Mutating a minibinder against a bacterial acyl dehydratase

The starting design was a 66-residue minibinder with helix, strand and loop segments, and modeling could not settle where it sat on its target, a bacterial acyl dehydratase.

The target sequence, which may be one domain of the protein: MPPPVTRAMLALYAGASGDHNPIHIDSDAAVAAGLEDVIAHGMLSMAFLGRMLTARVPVEDLVSFRVTFRAPTPVHARPRCTARVVSVDPPADGSDGPRTARLDLTVRLEDGPVTVRGEAVVRLRDTGAVPAPPH

The starting binder: GNLIISPEQVARHFLFALDLLDNRKKPKEEPKKATAKREGDTTTYTFTFRGLTVTITIDTKKLKAQ

In silico complex, binder last:
Amino acid sequence: MPPPVTRAMLALYAGASGDHNPIHIDSDAAVAAGLEDVIAHGMLSMAFLGRMLTARVPVEDLVSFRVTFRAPTPVHARPRCTARVVSVDPPADGSDGPRTARLDLTVRLEDGPVTVRGEAVVRLRDTGAVPAPPH
Amino acid sequence: GNLIISPEQVARHFLFALDLLDNRKKPKEEPKKATAKREGDTTTYTFTFRGLTVTITIDTKKLKAQ
Repeated sequence: MPPPVTRAMLALYAGASGDHNPIHIDSDAAVAAGLEDVIAHGMLSMAFLGRMLTARVPVEDLVSFRVTFRAPTPVHARPRCTARVVSVDPPADGSDGPRTARLDLTVRLEDGPVTVRGEAVVRLRDTGAVPAPPH
Repeated sequence: GNLIISPEQVARHFLFALDLLDNRKKPKEEPKKATAKREGDTTTYTFTFRGLTVTITIDTKKLKAQ
């Protein structure tokens, strides 16, 4: 589960990324732009799903990972990540390789909207377990 | 800033955000084969990280609102 979005987190990312748009840093600027307060950079919000996957699945078993930004994440939001198995498929080439699971991924703010959608394909090893989202 | 963002920068920004969320140091492996394709209002960025193919799809109007 991702941590709550804090002003410190947003400031650290703004500094490191070089994206200094004041709507991520300065509450007065965000309000002037029509927001209630500062919001996370879109790329940071999309990385919540990446963190969930890499915490549960070895990178070598991640076949593909797709993310789409849907809505801004305000400061102090509590994002919740979910993964839902859409299908479990044999290897596309008919080989003896491991089956794969296609996952539908979502970030939703606690009592709020979906902010990120995603899709992943993961290889299932001998245990066959589909990863659960991190808390 | 309104920087023109290359696909390599998009990949680095995503990986940095991932490391920040994990309280990790920067990843050892740089993103590979970063490309971008624009179709109408949608830009799709693709890169490889540790064998994983990552695709990031952004509506350019929504990106500007960020």

All structures and binding effects described here were computed, and none was tested by experiment. Each mutant was made from the working design, meaning the best design up to that point, and was compared with it.

The first mutant, L20F/A65R, came out ahead in the prediction and became the working design. The binder now had a defined position, with F20 on its helix resting against target L12 and Y13. Its loop residue R65 only grazed target I23 and I39. A phenyl ring offers a broader, flatter surface than leucine and may have helped seat the helix, although the shares of the two mutations could not be separated.

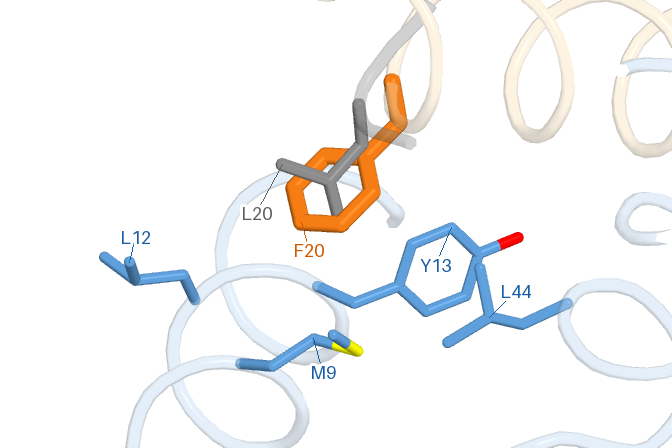
Binder mutation L20F, with the old side chain in gray, the new one in orange, and target M9, L12, Y13 and L44 in blue. Only one of the repeated predictions is pictured each time, with dashes for its possible hydrogen bonds; the description keeps to bonds found in a majority of the models.

F14M/R50P was expected to reduce affinity and was set aside. On the binder's helix, F14 had nestled among target M43, M46, A47 and F65, while loop residue R50 had leaned on target V59. The mutant could not be placed reliably. Flexible methionine may have filled that hydrophobic patch less well than a rigid ring, or proline may have strained the loop.

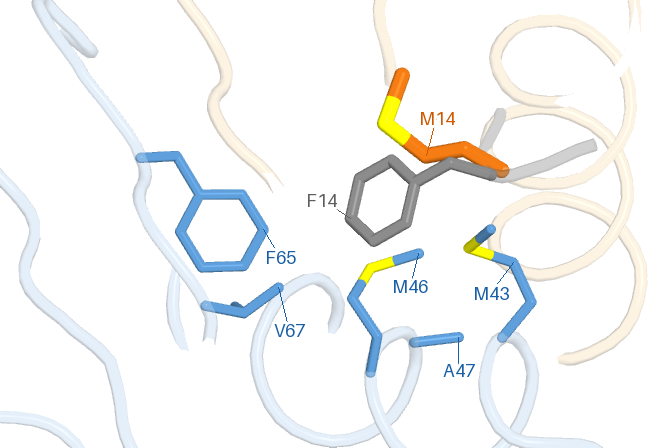
Binder mutation F14M beside target M43, M46, A47, F65 and V67.

With F14Y/L18H, the design came out far behind in the prediction. Binder L18, one helical turn from F14, had lain against target A47, G50 and R51, and the mutant no longer had a dependable position. Both substitutions put polar groups on a nonpolar face of the helix. Burying such groups without hydrogen-bond partners is costly, which could account for the result.

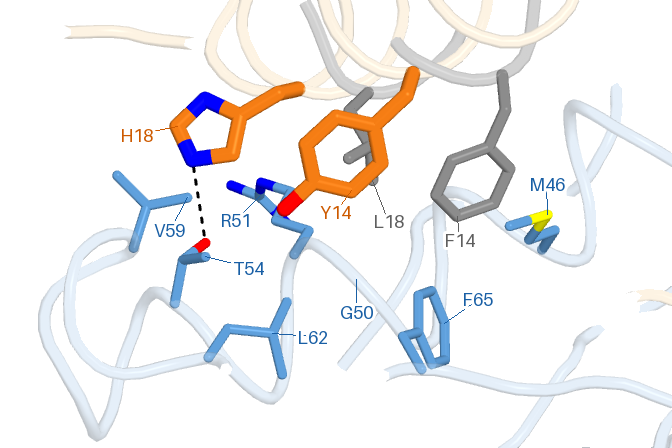
Binder mutations F14Y/L18H with target residues including M46, G50, R51 and F65.

F14W/Q66V also fell behind in the prediction. Before the change, binder F14 had occupied its hydrophobic patch and the terminal Q66 had made a backbone hydrogen bond to target N21. Afterward, the binding arrangement was uncertain. Tryptophan may have been too bulky for the space that phenylalanine filled, though the valine could also have contributed.

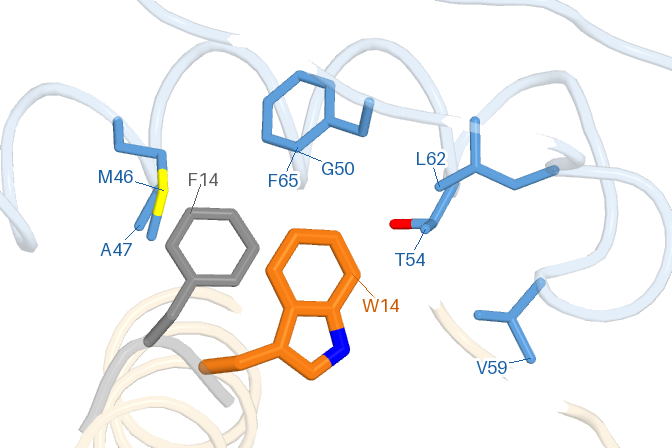
Binder mutation F14W among target residues including M46, A47, G50 and F65.

A large reduction in affinity was expected from A17L/L18Y. The small binder A17 had fitted against target Y13, M43 and L44, next to the contacts of binder L18 with target A47, G50 and R51. No convincing complex emerged for the mutant. Enlarging two adjacent side chains plausibly kept the binder's helix from approaching the target's helices closely enough.

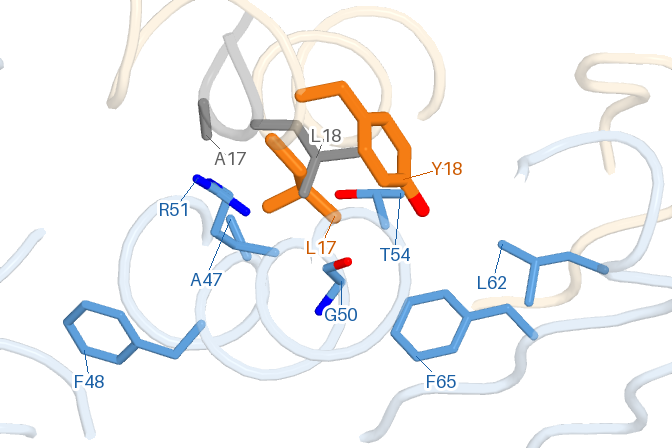
Binder mutations A17L/L18Y laid onto the earlier design's pose, near target A47, F48, G50 and R51.

F20L/R65K came out behind in the prediction, so L20F/A65R remained the working design. The mutant gave up the ring that had met target L12 and Y13 and the arginine that had brushed target I23 and I39, and its placement became uncertain again. Since lysine kept the positive charge and the arginine's contact had been light, loss of the ring seemed the likelier cause.

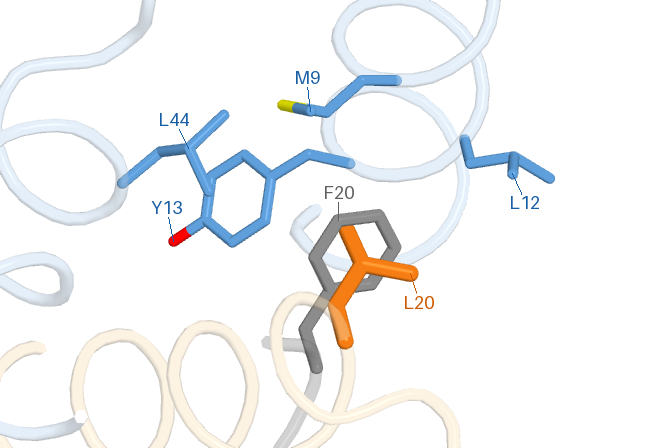
Binder mutation F20L facing target M9, L12, Y13 and L44.

H13R/T55I was expected to enhance affinity, and both mutations were carried forward. On the binder's helix, H13 had rested on target M43, whereas the longer, positively charged R13 formed a salt bridge with target D19. On the binder's third strand, I55 kept threonine's backbone hydrogen bonds to target F65 and V67 and its contact with target R66. Isoleucine favors strands and may have steadied this pairing. Elsewhere, binder R50 gained a salt bridge with target E60 and binder T53 met target S64, so the benefit could have had several sources.

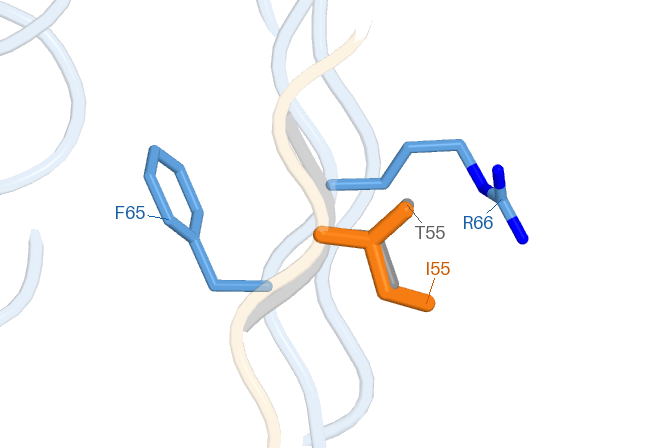
Binder mutation T55I alongside target F65 and R66.

V10T/I56T came out about level in the prediction and was not kept. Binder helix position 10 went from grazing target M43 to firmer contact, while strand position 56 kept target M46 but lost V67. The binder gained backbone hydrogen bonds to target Y13 and G42 and a contact with target F69, but its A17 parted from target M43 and its L18 from target R51. These gains and losses may have canceled.

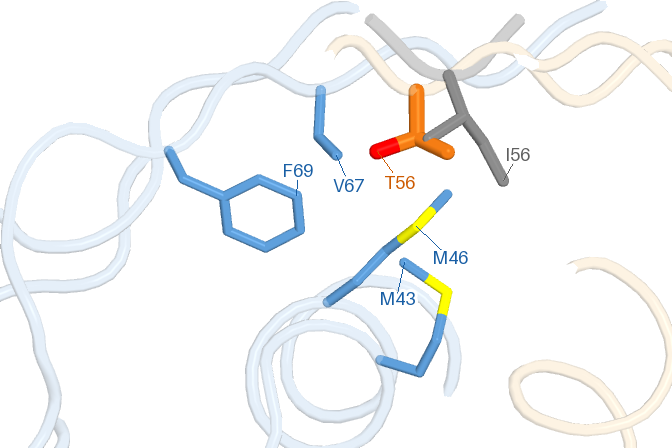
Binder mutation I56T with target M43, M46, V67 and F69.

Predicted affinity fell with F20E/L52V. Binder F20 had by now covered target M9, L12 and Y13, but glutamate only skimmed the latter two, and its charge probably suited this nonpolar surface poorly. On the binder's third strand, the shorter V52 kept target L62 and S64 but no longer reached V63. The salt bridge between binder R50 and target E60 was among the other losses, and the mutant was dropped.

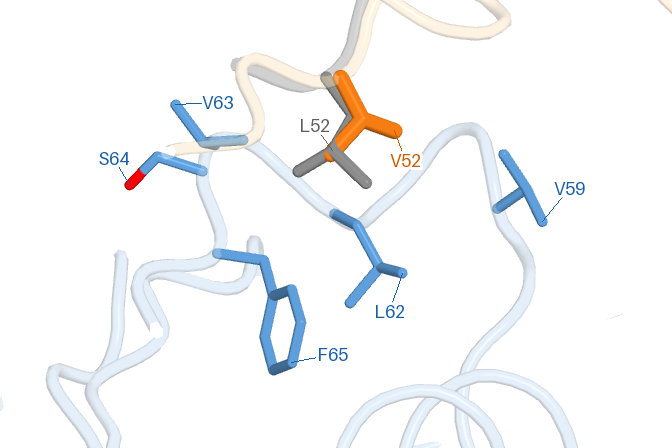
Binder mutation L52V near target V59, L62, V63, S64 and F65.

F16R/K26R came out ahead in the prediction and replaced the working design. On the binder's helix, F16 had lain against target Y13, A16 and S17, which arginine touched only lightly. Binder loop position 26 had no lasting target contact in either form. Hydrogen bonds involving backbone atoms appeared between binder R13 and target Y13 and between binder K62 and target R70, while binder A17 lost target M43. The new bonds may have helped, but contacts at the mutated sites did not explain the gain.

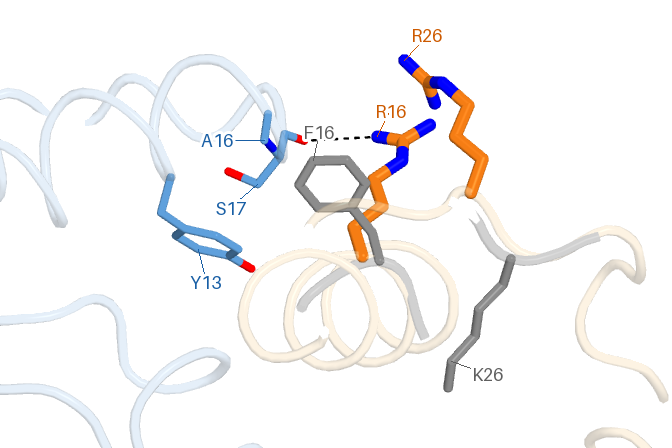
Binder mutations F16R/K26R shown with target Y13, A16 and S17.

For D22Q/I56S, the expectation was enhanced affinity, and the pair was retained. Binder helix residue D22 had touched target R51 and formed a salt bridge with it, whereas neutral Q22 hydrogen-bonded to target T54. Binder I56 had contacted target M43, M46 and V67, of which serine kept only M46. Near the binder's tail, K64 gained a backbone hydrogen bond to target N21 and R65 settled against target L35, although contacts with target V59 and T68 were among those lost elsewhere. A small shift in seating may have outweighed the lost salt bridge and packing.

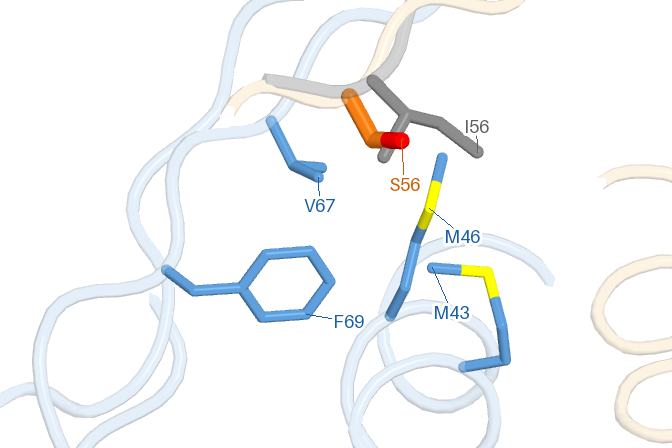
Binder mutation I56S beside target M43, M46, V67 and F69.

G51L/K64Y landed far behind in the prediction. Binder G51, in the loop before the third strand, had just brushed target L62 and V63, and binder K64 had made the backbone hydrogen bond to target N21. The mutant had no trustworthy position. Glycine permits backbone angles that leucine resists, so the turn may have been distorted, though tyrosine could also have disturbed the tail.

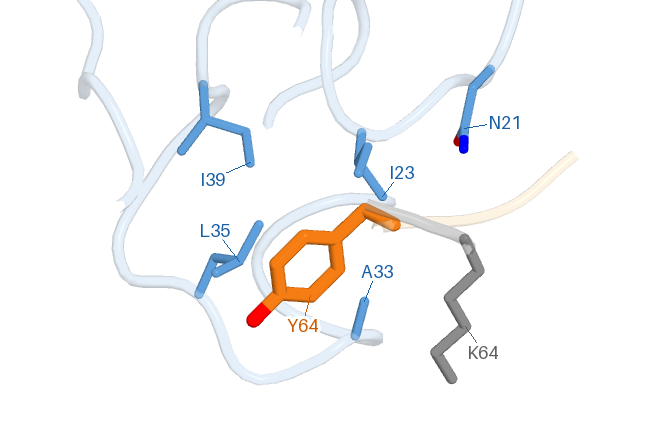
Binder mutation K64Y laid onto the earlier design's pose, with target N21, I23, A33, L35 and I39.

L21A/F49W was expected to reduce affinity greatly. Binder L21 had reached from the helix to target L44, A47, F48 and R51. Alanine lost target L44, as did nearby binder A17, and binder V10 and R13 lost target M43. On the binder's second strand, W49 touched target V59 where phenylalanine had made no steady contact. This and other new contacts apparently could not make up for thinner packing along the helix.

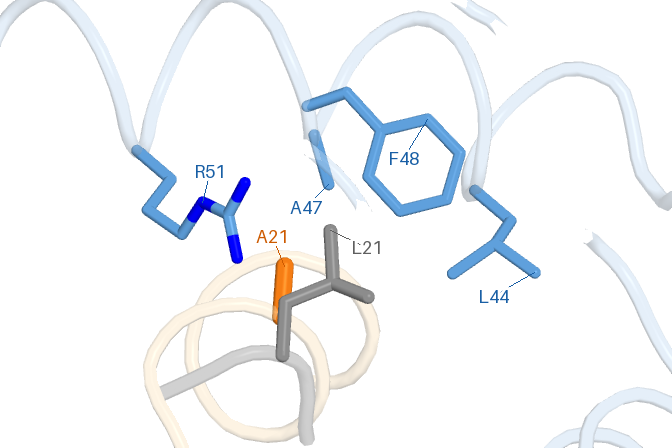
Binder mutation L21A facing target L44, A47, F48 and R51.

The prediction put L18Q/F20W far behind the working design. Binder position 18 moved from target G50 and R51 to A47 and G50, and binder L21 also lost target R51. Binder W20 kept target M9, L12 and L44 but lost Y13. A polar amide in the hydrophobic face and an oversized ring were both plausible causes.

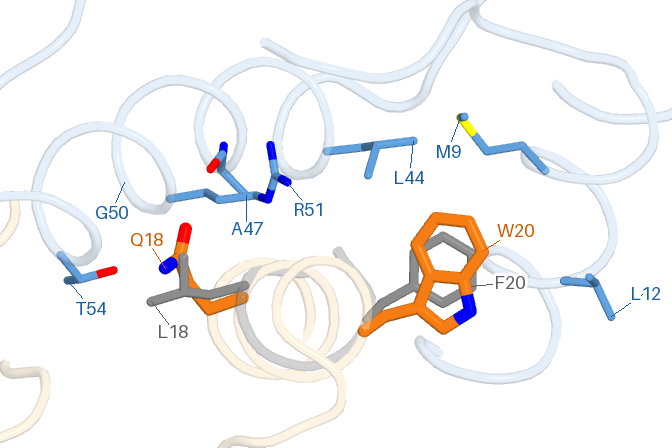
Binder mutations L18Q/F20W with target residues including M9, L12, L44, A47 and G50.

L21A/R38Q brought a large drop in expected affinity. Binder A21 still touched target A47 and R51 and made a backbone hydrogen bond to the latter, but lost target L44 and F48. Position 38, on the binder's first strand, had no persistent target contact before or after. Because L21A had now fared poorly with two different partners, the missing leucine was the most likely explanation.

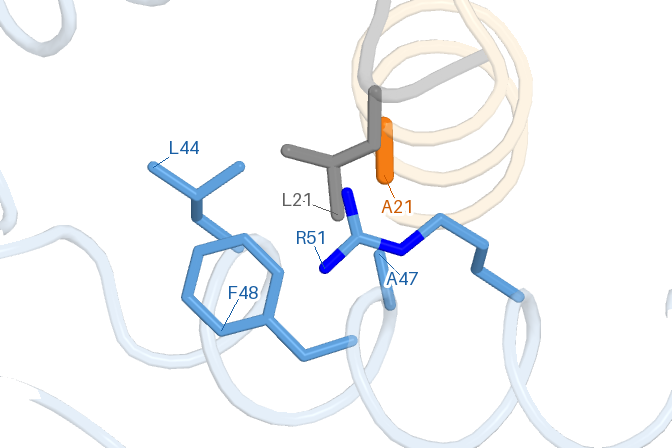
Binder mutation L21A beside target L44, A47, F48 and R51.

L21W/Q66F came out far behind in the prediction. Binder W21 kept leucine's contacts and added target P3 and M9. Binder F66 kept glutamine's contact with target F69, added target G42 and A71, and formed a backbone hydrogen bond with that glycine. However, binder K64 lost its bond to target N21 and binder R65 left target L35. The contacts did not readily explain so large a setback, though the bulky rings may have strained the fit.

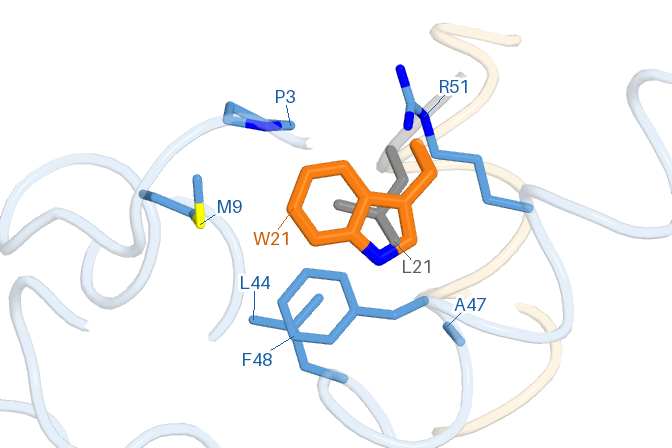
Binder mutation L21W among target P3, M9, L44, A47, F48 and R51.

The best design overall carried H13R/F16R/L20F/D22Q/K26R/T55I/I56S/A65R. It came out far ahead of the start in the prediction and had a confidently modeled interface.

Its sequence: GNLIISPEQVARRFLRALDFLQNRKRPKEEPKKATAKREGDTTTYTFTFRGLTVISTIDTKKLKRQ

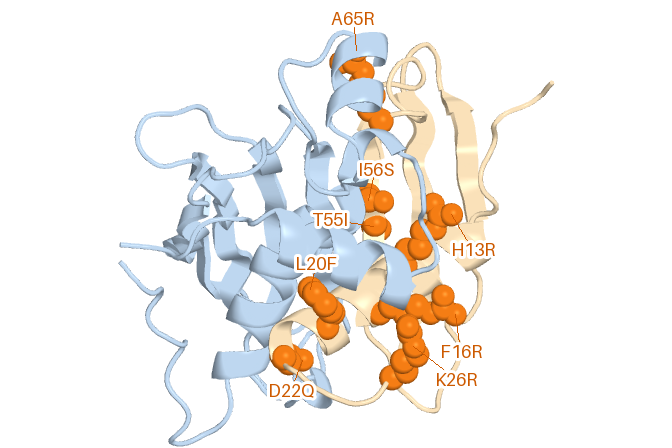
The whole final complex, with the target in pale blue, the binder in pale orange, and side chains that differ from the start as orange spheres.

Against this target, the predictions favored a binder helix with a closely fitted hydrophobic face. Binder F14 lay on target M43, M46, A47 and F65, and binder F20 on target M9, L12, Y13 and L44. Binder L18 and L21 met the target helix between L44 and R51, with a small alanine at binder position 17. Around that face, the favored polar residues were binder R13, paired with target D19, and binder Q22, bonded to target T54.

The predictions also favored backbone pairing of binder T53, I55 and T57 with the target strand from V63 to F69, flanked by nonpolar binder L52 and I58. Binder position 56 tolerated a small polar side chain, and the tail's K64 and R65 reached target N21, I23, A33 and L35. The changes to avoid, each inferred from paired mutations, were polar groups or extra bulk in the helix's hydrophobic face, smaller side chains at binder positions 20 and 21, and possibly substitutions at binder R50 and G51 in the loop leading into the pairing strand.